# Fitting an antibody to the BAG6 helices

A methionine lies among leucines on a helical surface, with acidic and basic side chains around it. This site belongs to the BAG domain of Arabidopsis thaliana BAG family molecular chaperone regulator 6, and the binder is an antibody Fv.

Target: EIATVREQMGDVKKRIEALEASTDQHIEEKEIVVNGELVMNLLLKLDAVEGLHPSIREFRKALATELSSIQDKLDSLK

Starting binder: VH: EVQLVESGAEVKKPGSSVKVSCKASGGTFRLYVISWVRQAPGQGLEWMGRIYVIGGTARYAQKFQGRVTITADESTSTAYMELSSLRSEDTAVYYCARSRLHGDNYLADYWGQGTTVTVSS VL: QSALTQPASVSGSLGQSVTISCTGTSSDVGDDIEASWYQQHPGKAPNLMIYDTNRASGVSNRFSGSKSGNTASLTISGLQAEDEADYYCSSWLNYSNYVFGGGTKLTVL

Backbone model:
Amino acid sequence: EIATVREQMGDVKKRIEALEASTDQHIEEKEIVVNGELVMNLLLKLDAVEGLHPSIREFRKALATELSSIQDKLDSLK
Amino acid sequence: EVQLVESGAEVKKPGSSVKVSCKASGGTFRLYVISWVRQAPGQGLEWMGRIYVIGGTARYAQKFQGRVTITADESTSTAYMELSSLRSEDTAVYYCARSRLHGDNYLADYWGQGTTVTVSS
Amino acid sequence: QSALTQPASVSGSLGQSVTISCTGTSSDVGDDIEASWYQQHPGKAPNLMIYDTNRASGVSNRFSGSKSGNTASLTISGLQAEDEADYYCSSWLNYSNYVFGGGTKLTVL
Repeated sequence: EIATVREQMGDVKKRIEALEASTDQHIEEKEIVVNGELVMNLLLKLDAVEGLHPSIREFRKALATELSSIQDKLDSLK
Repeated sequence: EVQLVESGAEVKKPGSSVKVSCKASGGTFRLYVISWVRQAPGQGLEWMGRIYVIGGTARYAQKFQGRVTITADESTSTAYMELSSLRSEDTAVYYCARSRLHGDNYLADYWGQGTTVTVSS
Repeated sequence: QSALTQPASVSGSLGQSVTISCTGTSSDVGDDIEASWYQQHPGKAPNLMIYDTNRASGVSNRFSGSKSGNTASLTISGLQAEDEADYYCSSWLNYSNYVFGGGTKLTVL
């Protein structure tokens, strides 16, 4: 379960990095929203797990940081 | 710009319930975390609970567990807080706020204007 | 009584600096407190100033946050009349509860 979340986090992180590196005007709000939904759903899965080991805590911090970045992007588009 | 607009002031009798609304605009509501914070006259801020909109799952401060219900309606971009079994000490201004996650913390970067709820006979 | 302790009031003269403290217990916040700071003028909603040790967007560099162990501090330099307000710290305690400190009234003399 944690391994699956870690893999999904890696995929989302790569998608966000590609969007941030792009100078193409075709980046769409919808793709940013989809990435935000994926990160939020991962956070919900982690919050359903009882007890927070240090590695899970660090992973949750990384997800929170990515969500914060996504929200900054969405706020700037509006 | 992200904005949160709350429903109007309410006067309630002891023992009744109040439901305050918080309509969001200017952002992507389903990605919001909405917190509710109250402030009694002359007193400090008191966190009541929060909801992750996308999951519809709320968490409440222990003090309010059993009396408060927080919900969200994505179709109207509106969050709600309902407080039951009202008493005079529930007289306060009730704020909604958009919370963001940062590290191990929540921070509230946009606030509603506040809803005054007065509980009196 | 909040799990985060702030002084009830502080004062400073125009142009001076003041520091407001916010202290939790090690059991509640560990040895690396992560706090946010809010300014509230009378009759207004709170306004985010600092999250952890970072300044929120649009906030003057006269406001700074710092921390040591289970204590966070808000420092306001170059005090101006409009800085007179209530200041609240907040933190996520023990992964269970989000709390505000009791608040600090800043008076600018």

Every structure and binding effect here is computed rather than measured. H: and L: mark the binder's heavy and light chains, each numbered sequentially, and unprefixed residues are the target's. Each step modifies the incumbent, the best design so far.

## Step 1

Q: Would L:Trp92Asp/L:Leu93Ile/L:Tyr95Gly help or hurt the interaction?

A: Neither, in the prediction, so the starting design stays. In CDR-L3, glycine removes the ring resting against Arg57, while the other positions lack steady contacts before and after. That ring contact seems dispensable.

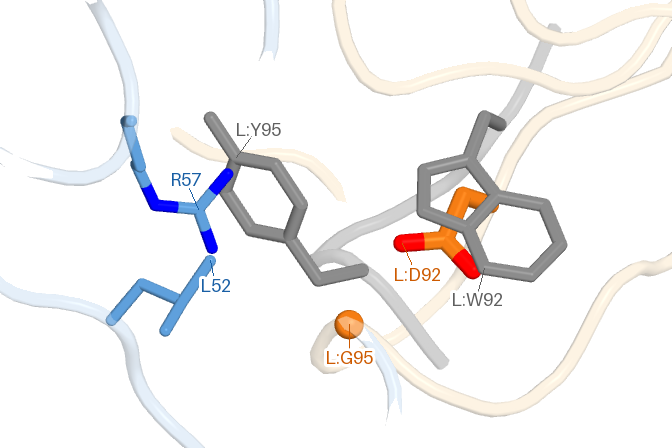
L:Tyr95Gly/L:Trp92Asp near Leu52 and Arg57, with old side chains gray, new ones orange and target residues blue. Throughout, dashed lines are the polar contacts of just the one model drawn; the text follows the consensus of the predictions, so the two can differ.

## Step 2

Q: Does H:Thr28Val/H:Thr57Ile/H:Asp104Glu make a better binder?

A: Yes, a slightly better one is predicted, and it becomes the incumbent. H:Val28 keeps Val33 and adds Leu74, while H:Ile57 reaches Leu44. H:Glu104 retains the Arg57 salt bridge but loses that to Lys61. Replacing threonines with nonpolar groups plausibly suits these leucines, though no change is isolated.

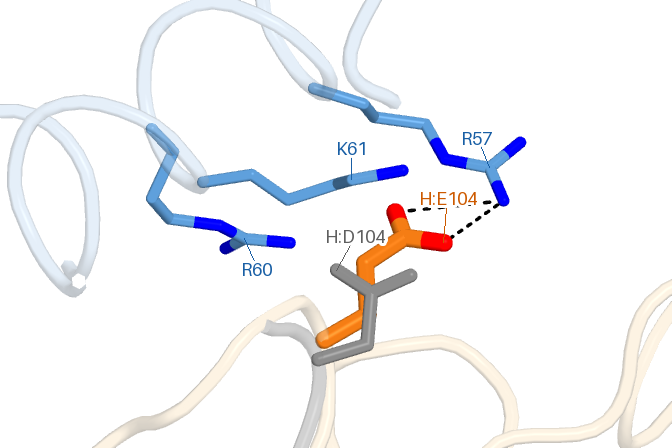
H:Asp104Glu with Arg57, Arg60 and Lys61.

## Step 3

Q: Should I expect H:Arg100Tyr/H:Leu101Tyr/H:His102Arg to boost binding?

A: No, expect a decline. In CDR-H3, the Asp72 salt bridge passes from H:Arg100 to H:Arg102. H:Tyr101 keeps Ala64 but loses leucine's contacts with Leu43 and Arg60, which may be part of the cost.

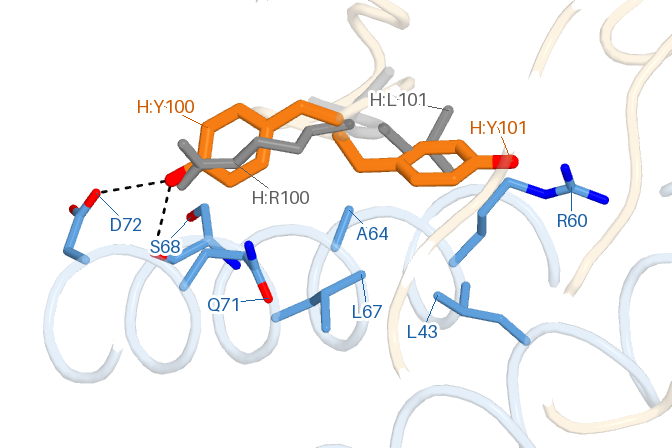
H:Arg100Tyr/H:Leu101Tyr with Leu43, Arg60, Ala64 and Asp72.

## Step 4

Q: Would H:His102Tyr/H:Tyr106Asn/H:Tyr110Lys help or hurt?

A: Hurt, according to the prediction. H:Tyr102 gains Ser68, but H:Glu104 loses its Arg57 salt bridge and H:Val28 leaves Leu74. The replaced tyrosines have little target contact, so they may instead support the loop's shape.

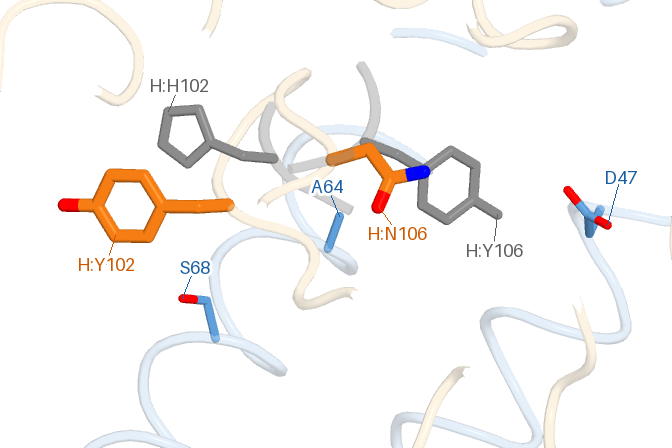
H:His102Tyr/H:Tyr106Asn with Asp47, Ala64 and Ser68.

## Step 5

Q: Does H:Tyr52Gln/H:Arg100Asn improve the binder?

A: No, predicted binding is worse. In CDR-H2, H:Gln52 keeps Met40 and hydrogen-bonds to Asn41, but gives up Leu44 and Asp47. H:Asn100, short and neutral, only grazes Gln71, losing the Asp72 salt bridge and Ser68 backbone bond. The binder shifts, and either change could be responsible.

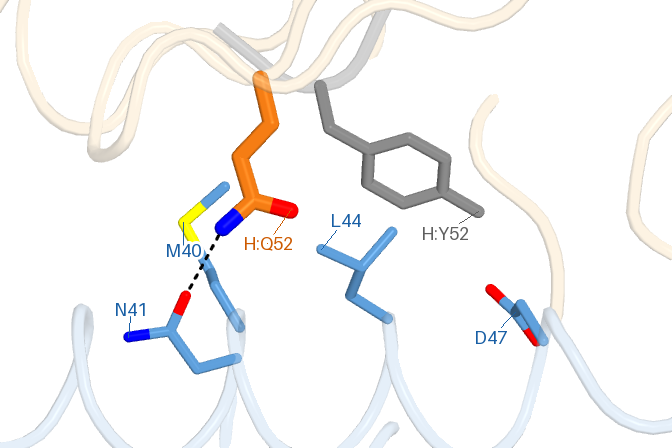
H:Tyr52Gln with Met40, Asn41, Leu44 and Asp47.

## Step 6

Q: Is H:Val33Ile/H:Glu104Trp likely to boost binding?

A: No, expect little change. H:Ile33 meets Met40 as valine does. H:Trp104 lies against Arg57 and Arg60, and aromatic contact with arginines may offset the lost salt bridge. The incumbent stays.

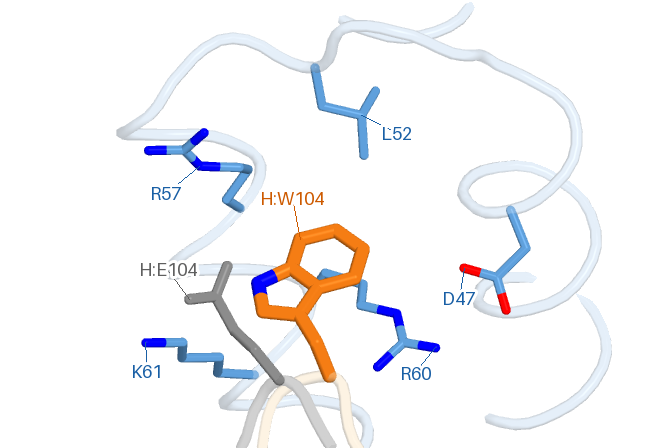
H:Glu104Trp with Arg57, Arg60 and Lys61.

## Step 7

Q: Would H:Gly27Asp/H:Leu31Arg help or hurt the interaction?

A: Hurt, as modelled. In CDR-H1, H:Asp27 pairs with Lys78 but sits near Asp75, while H:Arg31 pairs with Asp75 but sits near Lys78. Repulsion may therefore cancel the attraction. Leucine's contact with Glu37 also disappears, and the binder moves.

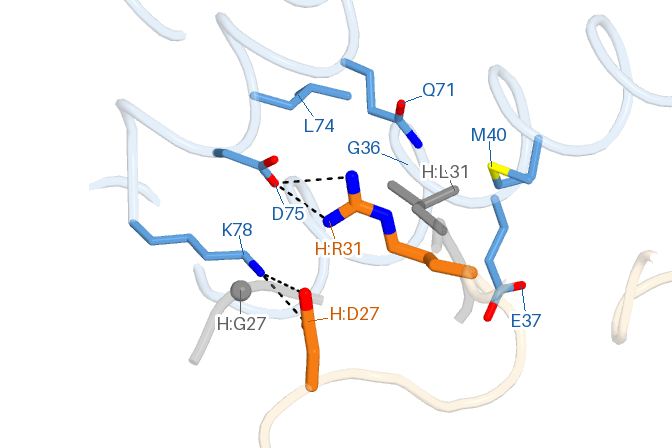
H:Leu31Arg/H:Gly27Asp with Glu37, Asp75 and Lys78.

## Step 8

Q: Does H:Val28Ile/H:Glu104Asp make a better binder?

A: No, predicted binding is much the same, and the incumbent holds. H:Ile28 keeps Val33 but loses Leu74. The shorter H:Asp104 pairs with Arg60 instead of Arg57, suggesting that this basic patch accommodates either acid.

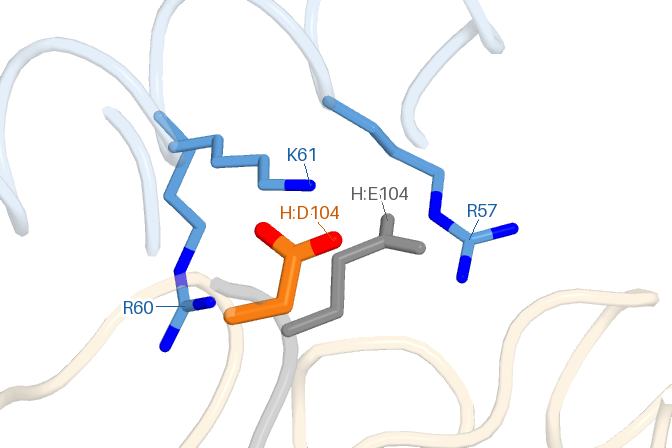
H:Glu104Asp with Arg57, Arg60 and Lys61.

## Step 9

Q: Should I expect a boost from H:Leu101Gln/L:Tyr95Gln?

A: No, expect no real change. H:Gln101 loses Leu43 and Arg60 but gains a backbone hydrogen bond with Ser68. L:Gln95 leaves Arg57 and Arg60 for the backbone of Val49 and Glu50. New polar bonds may balance the lost packing, and neither change is kept.

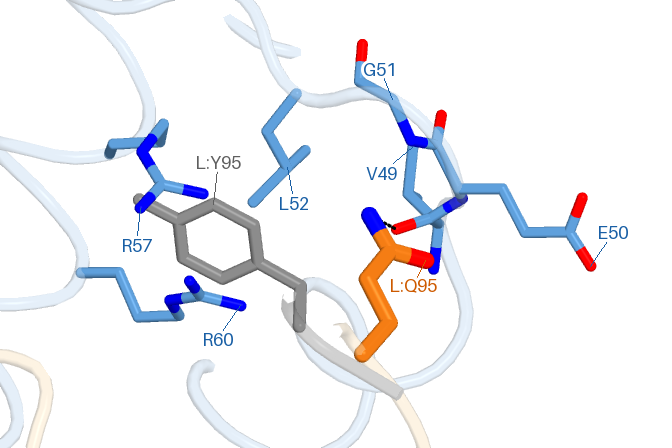
L:Tyr95Gln with Val49, Glu50, Arg57 and Arg60.

## Step 10

Q: Would H:Ile57Val/H:Leu101Trp help or hurt?

A: Neither, by prediction, so the incumbent remains. The smaller H:Val57 still reaches Leu44, and H:Trp101 keeps Arg60 and Ala64 while losing Leu43. Both positions appear to tolerate nonpolar groups of different sizes.

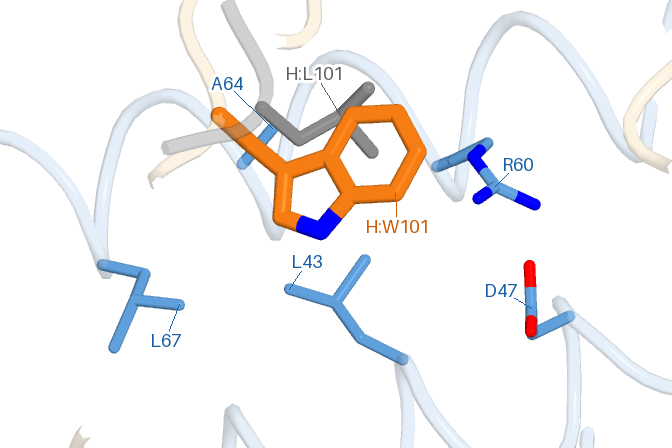
H:Leu101Trp with Leu43, Arg60 and Ala64.

## Step 11

Q: Does H:Arg100Tyr/H:His102Arg improve the binder?

A: No, computed binding is about equal, and the pair is dropped. H:Tyr100 hydrogen-bonds to Asp72 and the Ser68 backbone, while H:Arg102 supplies the Asp72 salt bridge. Step 3 differs only by H:Leu101Tyr, which implicates that tyrosine in the earlier decline. Bulk alone cannot explain it, since tryptophan is tolerated.

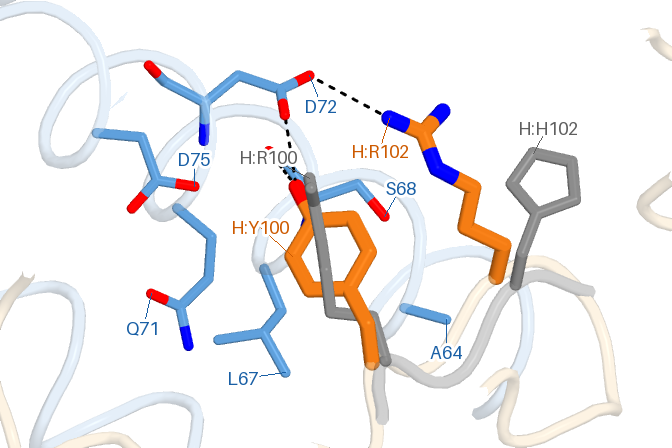
H:Arg100Tyr/H:His102Arg with Ser68, Gln71 and Asp72.

## Step 12

Q: Should I expect H:Tyr52Val/H:Arg59Leu to strengthen binding?

A: No, expect about the same, leaving the incumbent in place. Both positions lose their bonds to Asp47, but H:Val52 still covers Met40 and Leu44. That nonpolar coverage may matter more than bonding to the acid.

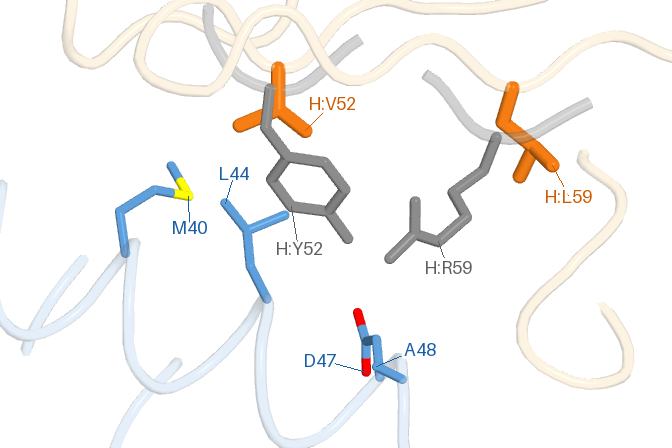
H:Tyr52Val/H:Arg59Leu with Met40, Leu44 and Asp47.

## Step 13

Q: Would H:Leu101Phe/H:Gly103Arg/H:Glu104Asp help or hurt?

A: Neither, as computed, so nothing carries forward. H:Phe101 preserves leucine's contacts, and H:Asp104 pairs with Arg57 and Arg60. H:Arg103 gains a backbone hydrogen bond with Thr65 but brings positive charge near Lys61, so gains and costs may cancel.

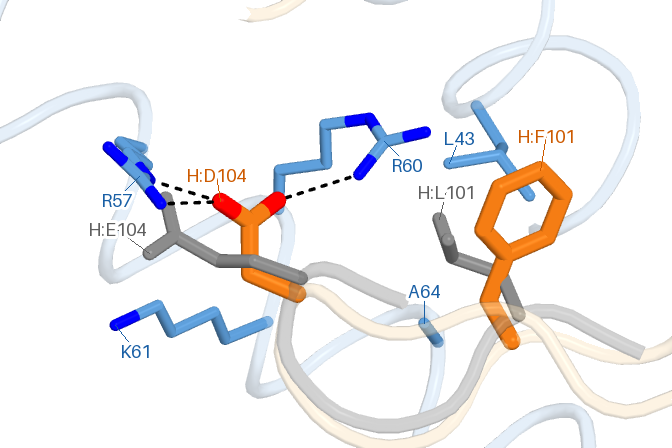
H:Leu101Phe/H:Glu104Asp with Leu43, Arg57, Arg60 and Ala64.

## Step 14

Q: Does H:Tyr52Trp/H:Ile54Lys make a better binder?

A: No, a slightly worse one is predicted. H:Trp52 gains Leu43 but loses the Asp47 hydrogen bond. H:Lys54 leaves Met40 and touches Glu37 without forming a salt bridge, perhaps a poor exchange for isoleucine's nonpolar contact.

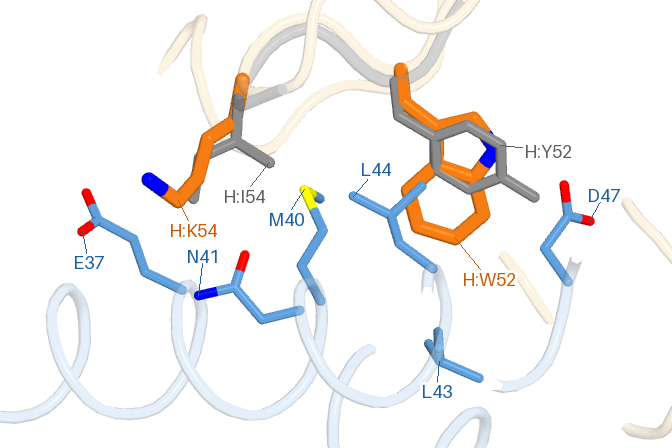
H:Tyr52Trp/H:Ile54Lys with Glu37, Met40, Leu43 and Asp47.

## Step 15

Q: Should I expect H:Gly103Arg/H:Ala108Pro to boost binding?

A: Yes, a boost is predicted, and this becomes the incumbent. Direct contacts do not explain it: H:Arg103 sits near the like-charged Lys61, and H:Pro108 has no steady partner. Elsewhere, H:Glu104 gains a backbone hydrogen bond with Arg60, and H:Tyr106 bonds to Asp47 as H:Arg50 and H:Arg59 release it. Replacing glycine and adding proline may restrain CDR-H3 in a useful shape.

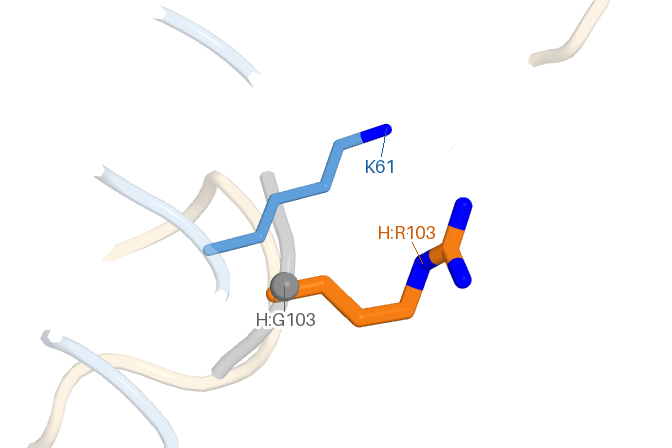
H:Gly103Arg with Lys61.

## Step 16

Q: Would H:Ile57Val/H:Arg103Gly/L:Tyr95Arg help or hurt?

A: Hurt, the prediction says. H:Val57 keeps Leu44, and H:Gly103 only brushes the target. L:Arg95 gains an Asp47 salt bridge and bonds to the target backbone, but approaches Arg57 and Arg60. Repulsion there, or a looser CDR-H3, could explain the decline.

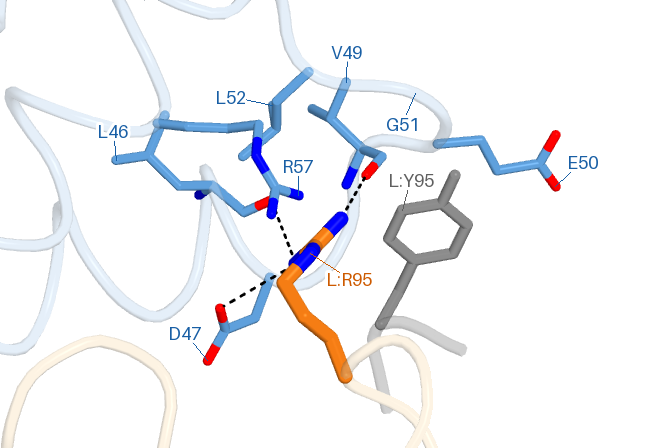
L:Tyr95Arg with Leu46, Asp47, Val49 and Arg57.

## Step 17

Q: Does H:Leu107Tyr/L:Leu93Ile improve the binder?

A: Yes, predicted binding improves slightly, and both changes are kept. Neither position holds a steady target contact before or after, so the contacts leave this gain unexplained.

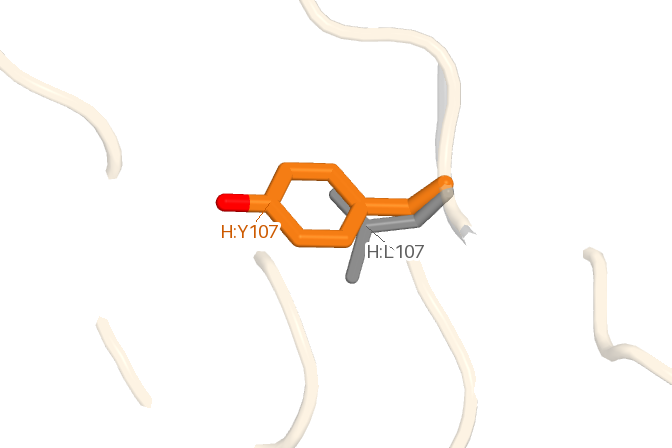
H:Leu107Tyr, with no target residue close enough to draw.

## What this target wants

The best design combines steps 2, 15 and 17. It is predicted to bind far better than the start, with moderate confidence in the modelled interface.

Final binder: VH: EVQLVESGAEVKKPGSSVKVSCKASGGVFRLYVISWVRQAPGQGLEWMGRIYVIGGIARYAQKFQGRVTITADESTSTAYMELSSLRSEDTAVYYCARSRLHRENYYPDYWGQGTTVTVSS VL: QSALTQPASVSGSLGQSVTISCTGTSSDVGDDIEASWYQQHPGKAPNLMIYDTNRASGVSNRFSGSKSGNTASLTISGLQAEDEADYYCSSWINYSNYVFGGGTKLTVL

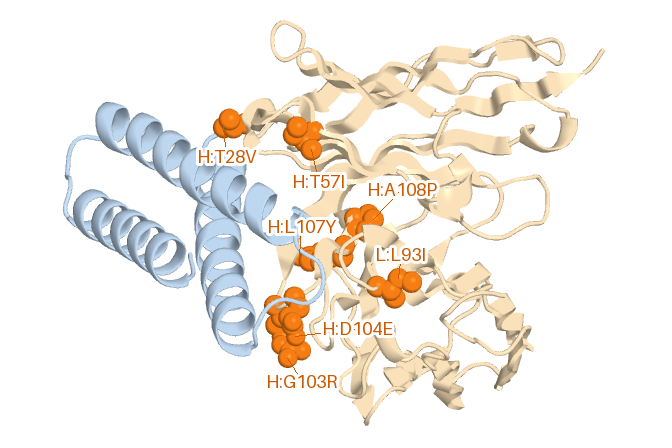
The final complex, with the target pale blue, the binder pale orange and side chains that differ from the start as orange spheres.

The predictions favor nonpolar coverage around Met40: H:Leu31 and H:Ile54 on the methionine itself, H:Tyr52 and H:Ile57 on Leu44, and H:Val28 on Val33 and Leu74. Valine appears sufficient in place of H:Tyr52 or H:Ile57.

Around that patch, they favor complementary charges: H:Arg30 for Glu37, H:Arg98 for Asp75, and H:Arg100, or a nearby arginine, for Asp72. H:Glu104 faces the basic patch at Arg57, where aspartate or tryptophan also serves. H:Leu101 covers Ala64 and tolerates several replacements. H:Arg103 with H:Pro108, and H:Tyr107 with L:Ile93, are favored as pairs, possibly through loop shape.

The predictions discourage new charges at H:Gly27 and H:Leu31, lysine at H:Ile54, tyrosine at H:Leu101, arginine at L:Tyr95, and small polar replacements for H:Tyr52 and H:Arg100 together. Removing H:Tyr106 and H:Tyr110 also looks risky. These warnings come from combined changes, so each is tentative for a single residue.